# Side-chain substitutions in a minibinder against a DUF2283 protein

The site on this bacterial DUF2283 domain-containing protein posed a mixed chemical problem. It presented a strand edge with backbone groups to satisfy, hydrophobic side chains to cover and acidic loops to accommodate, all with a binder of 76 residues. Every structure and binding outcome here was computed rather than measured.

Target sequence: MKLTYDPRHNIAYLRLHEKTEQVDTIRVSDEMNVDIAPDGTVYGIELLNANAQLEVEDDGNLVVINEELGQRQELPLGVREGSAEYKDEQKPKP

Starting binder: DKLRNANKGDSMEIQLPSKGRPILTLDVIMVSQTYDKKKDTVYYYFDLTKISYLDDDGKTKEIKPSQIIELDVPLN

Each candidate was made from the best design so far, called the reference, and compared with it. Substitutions were carried forward only when a candidate became the reference.

## 1. S11N

Binder S11, in the first strand, paired its backbone with target E67. S11N was likely a large setback. The candidate could not be placed reliably on the target, leaving no contacts to explain the result.

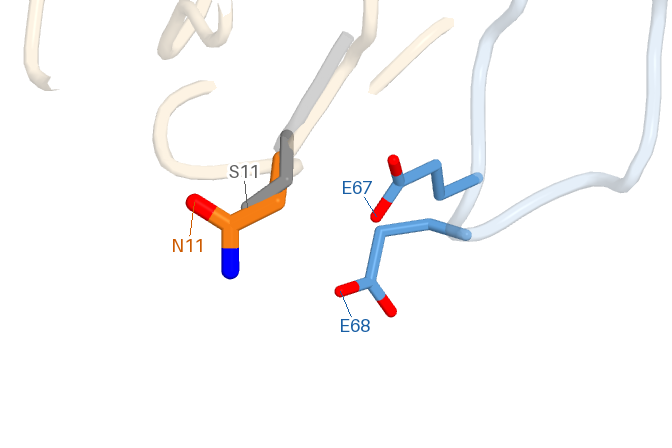
S11N overlaid on the reference pose, with the old side chain gray, the new one orange and target E67 and E68 blue. Each close-up shows one of several predicted models, with close polar atoms joined by dashes; a bond that most other predictions lack is treated as absent in the text.

## 2. R4I

Binder R4, in the N-terminal loop, had no lasting contact with the target. Introduced into this binder, R4I was a large improvement in predicted binding and became the reference. I4 lay against target L75, and binder N5 gained hydrogen bonds to target N66, Q71 and Q73, although binder L3 left target V64. A hydrophobic anchor probably helped settle the loop.

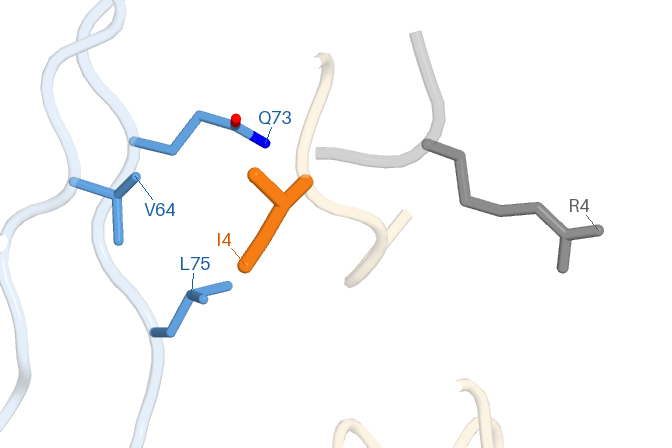
R4I near target V64, Q73 and L75, with the old binder overlaid on the new pose.

## 3. L16E and L24V

Binder loop residue L16 touched target L54, while L24, in the second strand, met target M32 and I45. Together, L16E and L24V were expected to lower affinity sharply. V24 kept its partners, but E16 sat beside target E55 and the first strand's pairing slipped out of register. Charge repulsion was a plausible cause, though neither substitution was tested alone.

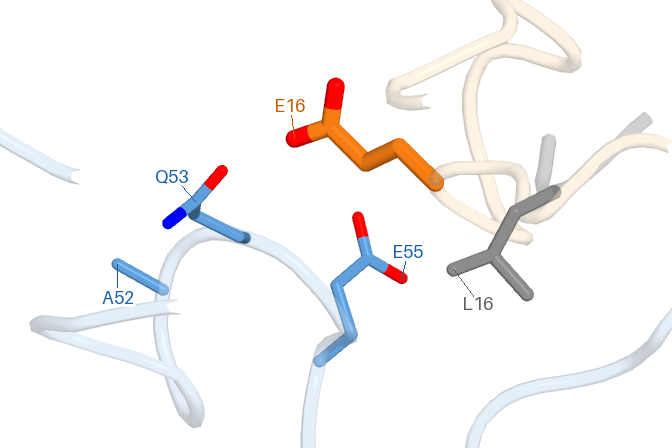
L16E near target A52, Q53 and E55, in the new pose.

## 4. D56R

Binder loop residue D56 touched target S29 and D30, hydrogen-bonding to the latter's backbone despite their like charges. The D56R variant was predicted to associate about as readily as the reference. R56 formed a salt bridge with target D30 but gave up the hydrogen bond and the S29 contact, perhaps an even trade.

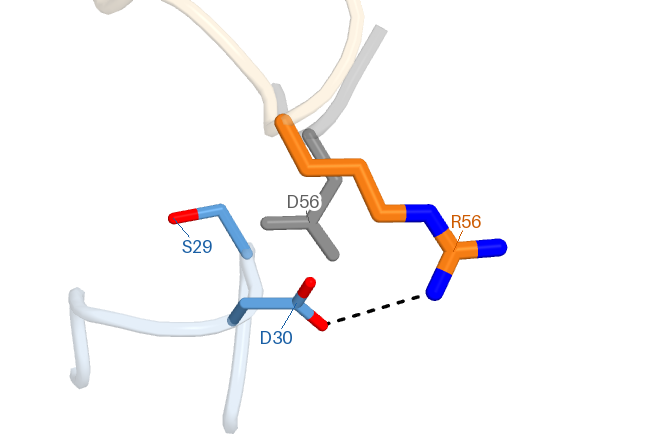
D56R beside target S29 and D30.

## 5. K19E

Binder K19 rested against target E55 from a loop. The K19E form was predicted to grip the target far less tightly. No dependable pose emerged, but exchanging a positive charge for a negative one beside a glutamate probably introduced repulsion.

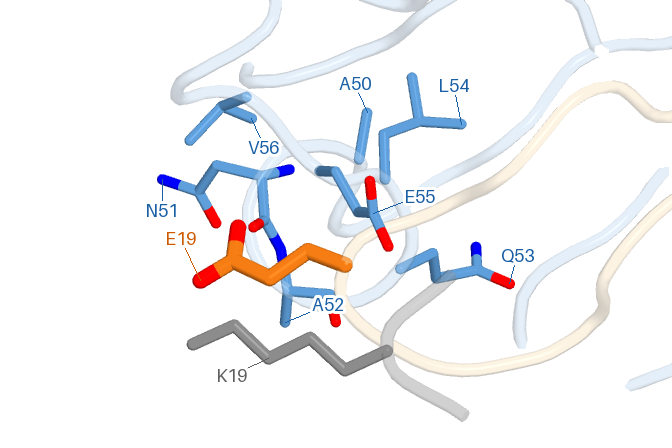
K19E overlaid on the reference pose near target N51, Q53, L54 and E55.

## 6. D10Y

Binder D10, in the first strand, hydrogen-bonded to target N66 and touched target E68. D10Y was likely a large setback. Y10 still met N66 but without the hydrogen bond, and the binder's N-terminal loop lost contacts, including that of I4 with target L75. The small polar aspartate may have helped organize this region.

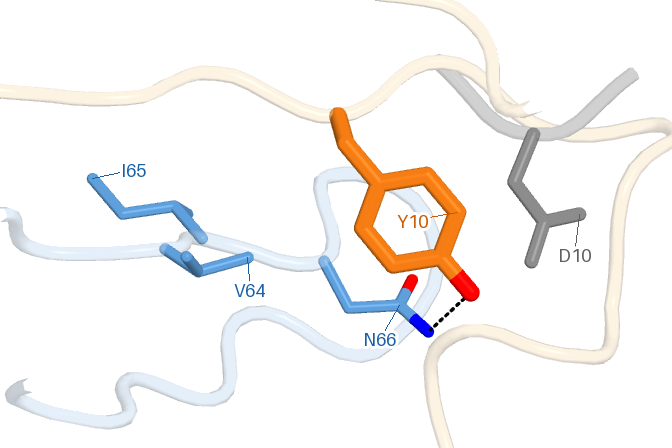
D10Y near target V64, I65 and N66, in the new pose.

## 7. D10Y and Y53I

Binder D10 engaged target N66 and E68, while Y53, in the third strand, covered target V28 and M32. Introduced together, D10Y and Y53I were a large setback for predicted binding. No reliable complex resulted. Since D10Y alone had fared badly, the effect of Y53I could not be separated.

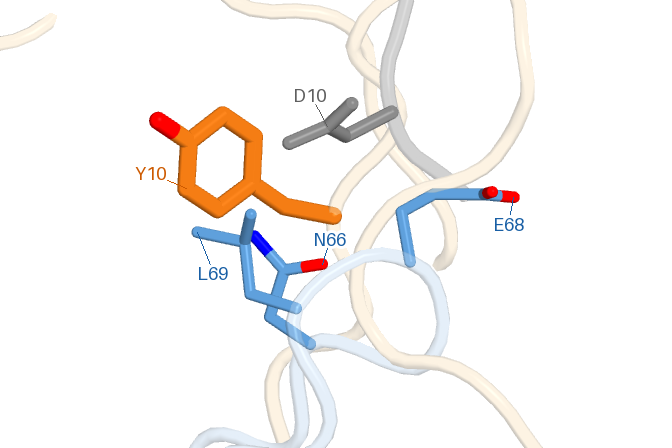
D10Y overlaid on the reference pose near target N66, E68 and L69.

## 8. L26S

Binder L26, in the second strand, only grazed target M1 and L16. L26S was expected to lower affinity sharply. The variant had no trustworthy pose. Such light contacts hardly explained the loss, so the leucine may have supported the binder's own fold.

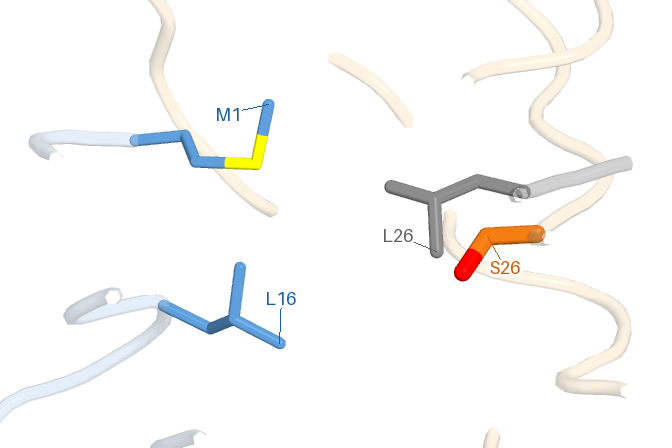
L26S near target M1 and L16.

## 9. A6F and S11D

Binder loop residue A6 brushed target N66 and L69, and S11 paired with target E67. The variant carrying A6F and S11D was predicted to associate about as readily as the reference. F6 reached target V64 and L75, while D11 lost the backbone pairing and approached the like charge of target E68. A hydrophobic gain may have offset a polar loss.

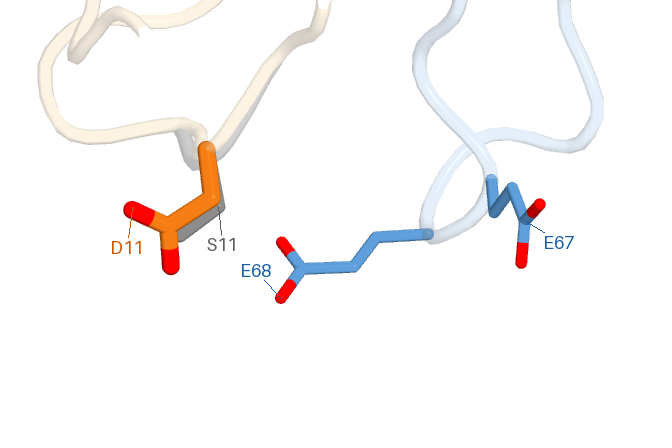
S11D beside target E67 and E68.

## 10. A6S and P17M

Binder A6 lightly touched target N66 and L69, and loop residue P17 lay against target N61 and V63. With A6S and P17M, the modelled grip was about as tight as before. S6 remained peripheral, while M17 kept the V63 contact and paired its backbone with N61. Both positions appeared to tolerate some change.

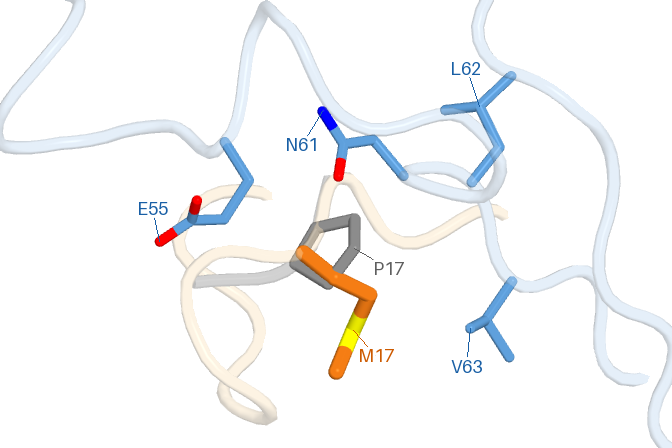
P17M near target E55, N61, L62 and V63.

## 11. L71Q

Binder L71, in the fifth strand, sat against target L62. L71Q was likely a large setback. Q71 found no stable partner, and the pose shifted, separating binder I4 from target L75 and binder L24 from target I45. A polar amide probably could not replace leucine in this hydrophobic setting.

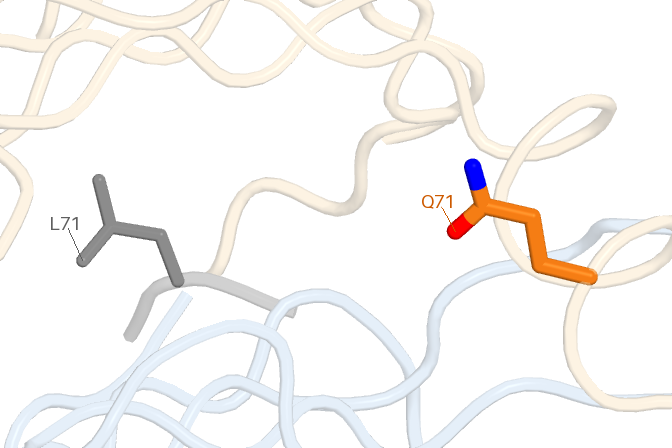
L71Q in the new pose, with no target residue close enough to draw.

## 12. N5Q and Q67W

Binder N5 hydrogen-bonded to target N66, Q71 and Q73, while Q67, in the fifth strand, touched target T41 and bonded to the backbone of target V42. Introduced together, N5Q and Q67W were a setback for predicted binding. Q5 lost the bond to Q71, and W67 reached target H17 but lost the bond to V42. Either loss might have outweighed the added packing.

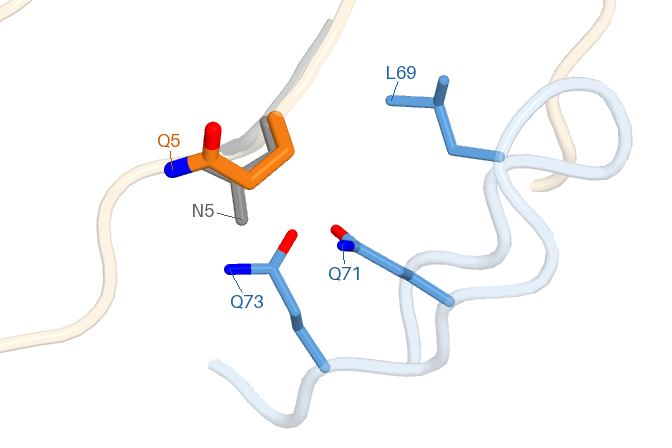
N5Q near target L69, Q71 and Q73.

## 13. S11N and I14L

In the binder's first strand, S11 paired with target E67 and I14 touched target M1 and L62. S11N with I14L was expected to raise affinity, and both joined R4I in the reference. N11 kept the pairing and added a hydrogen bond to target E68, L14 met target M1 and V64, and binder K19 bonded to the backbone of target N51. Because S11N alone had fared badly, the gain probably depended on I14L or on the combination.

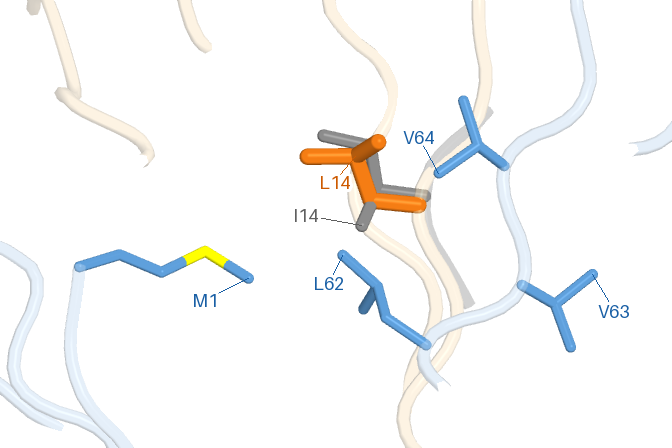
I14L near target M1, L62, V63 and V64.

## 14. M12V

Binder M12, also in the first strand, leaned on target N66. The M12V variant was predicted to associate about as readily as the reference. V12 kept that contact, suggesting that methionine's length was unnecessary.

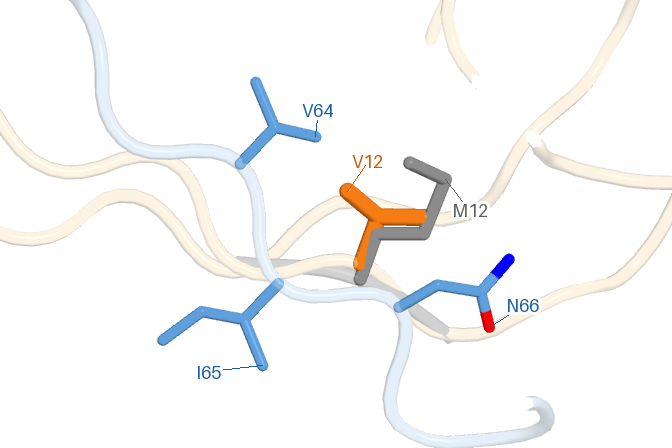
M12V near target V64, I65 and N66.

## 15. E13W and L14V

Binder E13 paired with target I65 near the like charge of target E67, and L14 touched target M1 and V64. The form with E13W and L14V was predicted to grip less tightly. W13 kept the pairing, added packing and hydrogen-bonded to E67, whereas V14 exchanged its partners for target L62. The shorter valine may have filled the space poorly, though tryptophan could also have contributed.

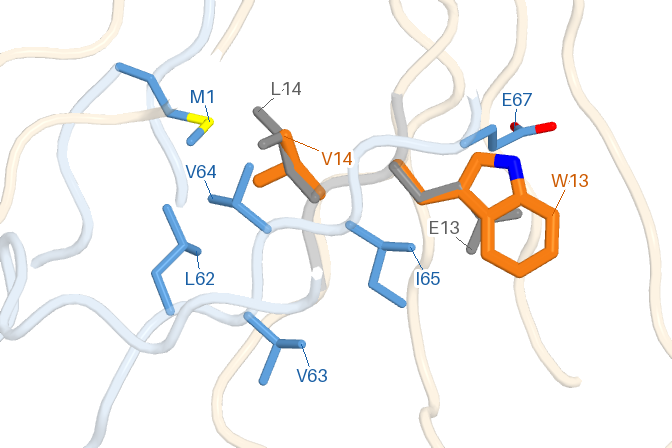
E13W and L14V near target M1, L62, V64, I65 and E67.

## 16. Y53E

Binder Y53 covered target V28 and M32. Y53E was likely a setback. E53 kept M32 and hydrogen-bonded to target S29, but left V28 and came close to target E31. Reduced hydrophobic cover and charge repulsion probably outweighed the new bond.

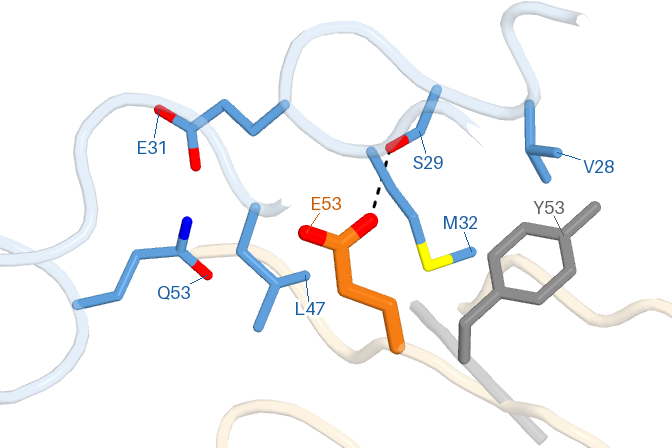
Y53E near target V28, S29, E31 and M32.

## 17. I51Y

Binder I51, in the third strand, fitted against target V42 and I45. Introduced into this binder, I51Y was a setback for predicted binding. Y51 retained I45 but traded V42 for target V34. The long, flat ring may have matched this patch less well than a compact branched chain.

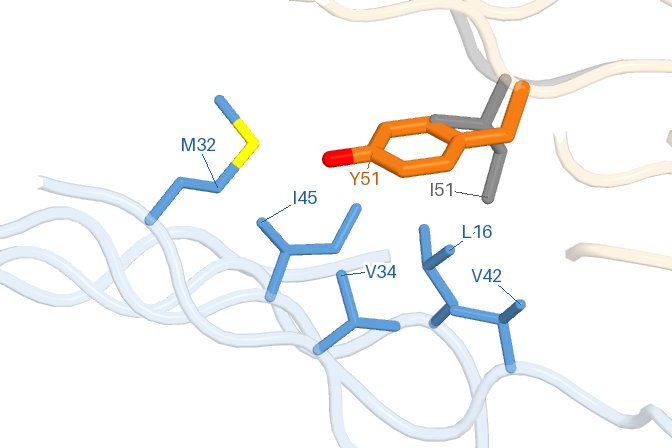
I51Y near target V34, V42 and I45.

## 18. I4P and Q15L

Binder I4 touched target V64 and L75, and Q15, in the first strand, paired with target V63. I4P with Q15L was expected to lower affinity. Both positions kept their partners and L15 added target I65, but binder N5 lost its bond to target Q73 and binder L16 left target L54. Proline may have constrained the loop, although the contacts did not identify which substitution was responsible.

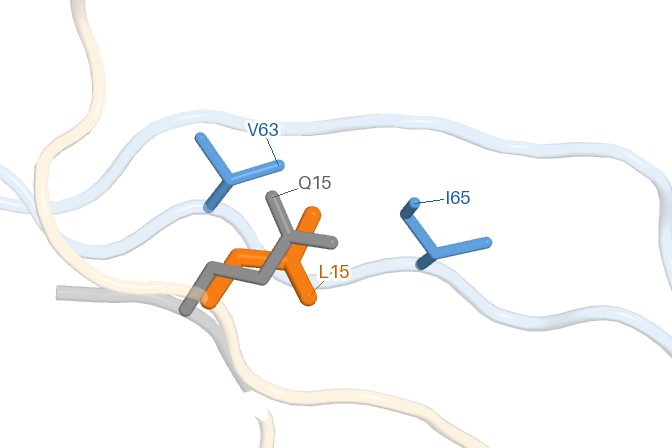
Q15L beside target V63 and I65.

## 19. N5I

Binder N5 made backbone hydrogen bonds to target N66 and Q73 and a side-chain bond to target Q71. The N5I variant was predicted to associate less readily than the reference. I5 reached target L75 but lost the bonds to Q71 and Q73, and binder I4 left target V64 and L75. The new isoleucine probably displaced its neighbor while removing a useful amide.

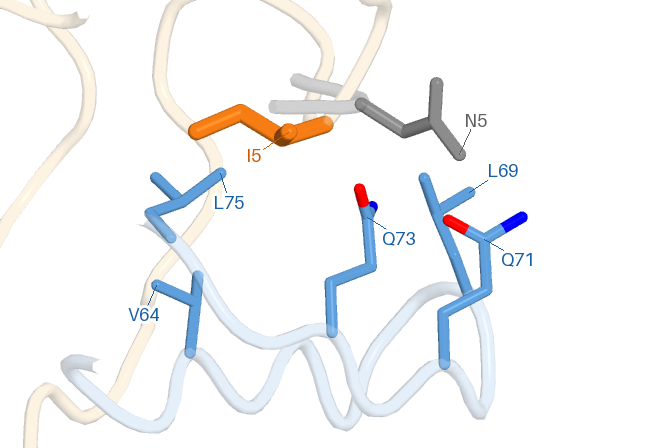
N5I near target V64, Q71, Q73 and L75.

## The best design and what the target wants

Candidate 13, carrying R4I, S11N and I14L, was the best overall. Its predicted binding was far better than that of the starting binder, and its interface was modelled with confidence.

Final binder: DKLINANKGDNMELQLPSKGRPILTLDVIMVSQTYDKKKDTVYYYFDLTKISYLDDDGKTKEIKPSQIIELDVPLN

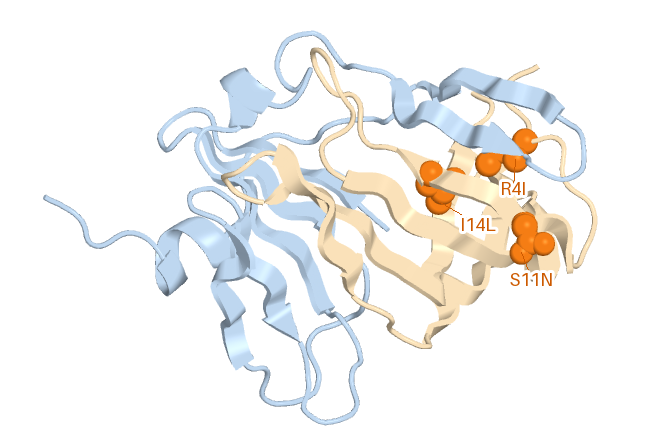
The final complex, with the target pale blue, the binder pale orange and the R4I, S11N and I14L side chains as orange spheres.

The predictions favored a binder whose residues 11, 13 and 15 paired their backbones with target E67, I65 and V63, with hydrophobic packing around that strand. The clearest gain came from binder I4 against target L75. Also favored were leucine at binder 71 against target L62, a compact aliphatic chain at binder 51 against target V42 and I45, and tyrosine at binder 53 over target V28 and M32. Binder L26 mattered despite little contact, while support for binder L14, L16 and N11 came only from paired substitutions.

Small hydrogen-bonding side chains were preferred at binder N5 and D10, facing target Q71 and N66, as was lysine at binder 19 beside target E55. Binder positions 6, 12, 17 and 56 appeared more permissive. The predictions argued against adding acids near target E55 or E31, making the hydrophobic anchors polar, or trading established hydrogen bonds for bulk.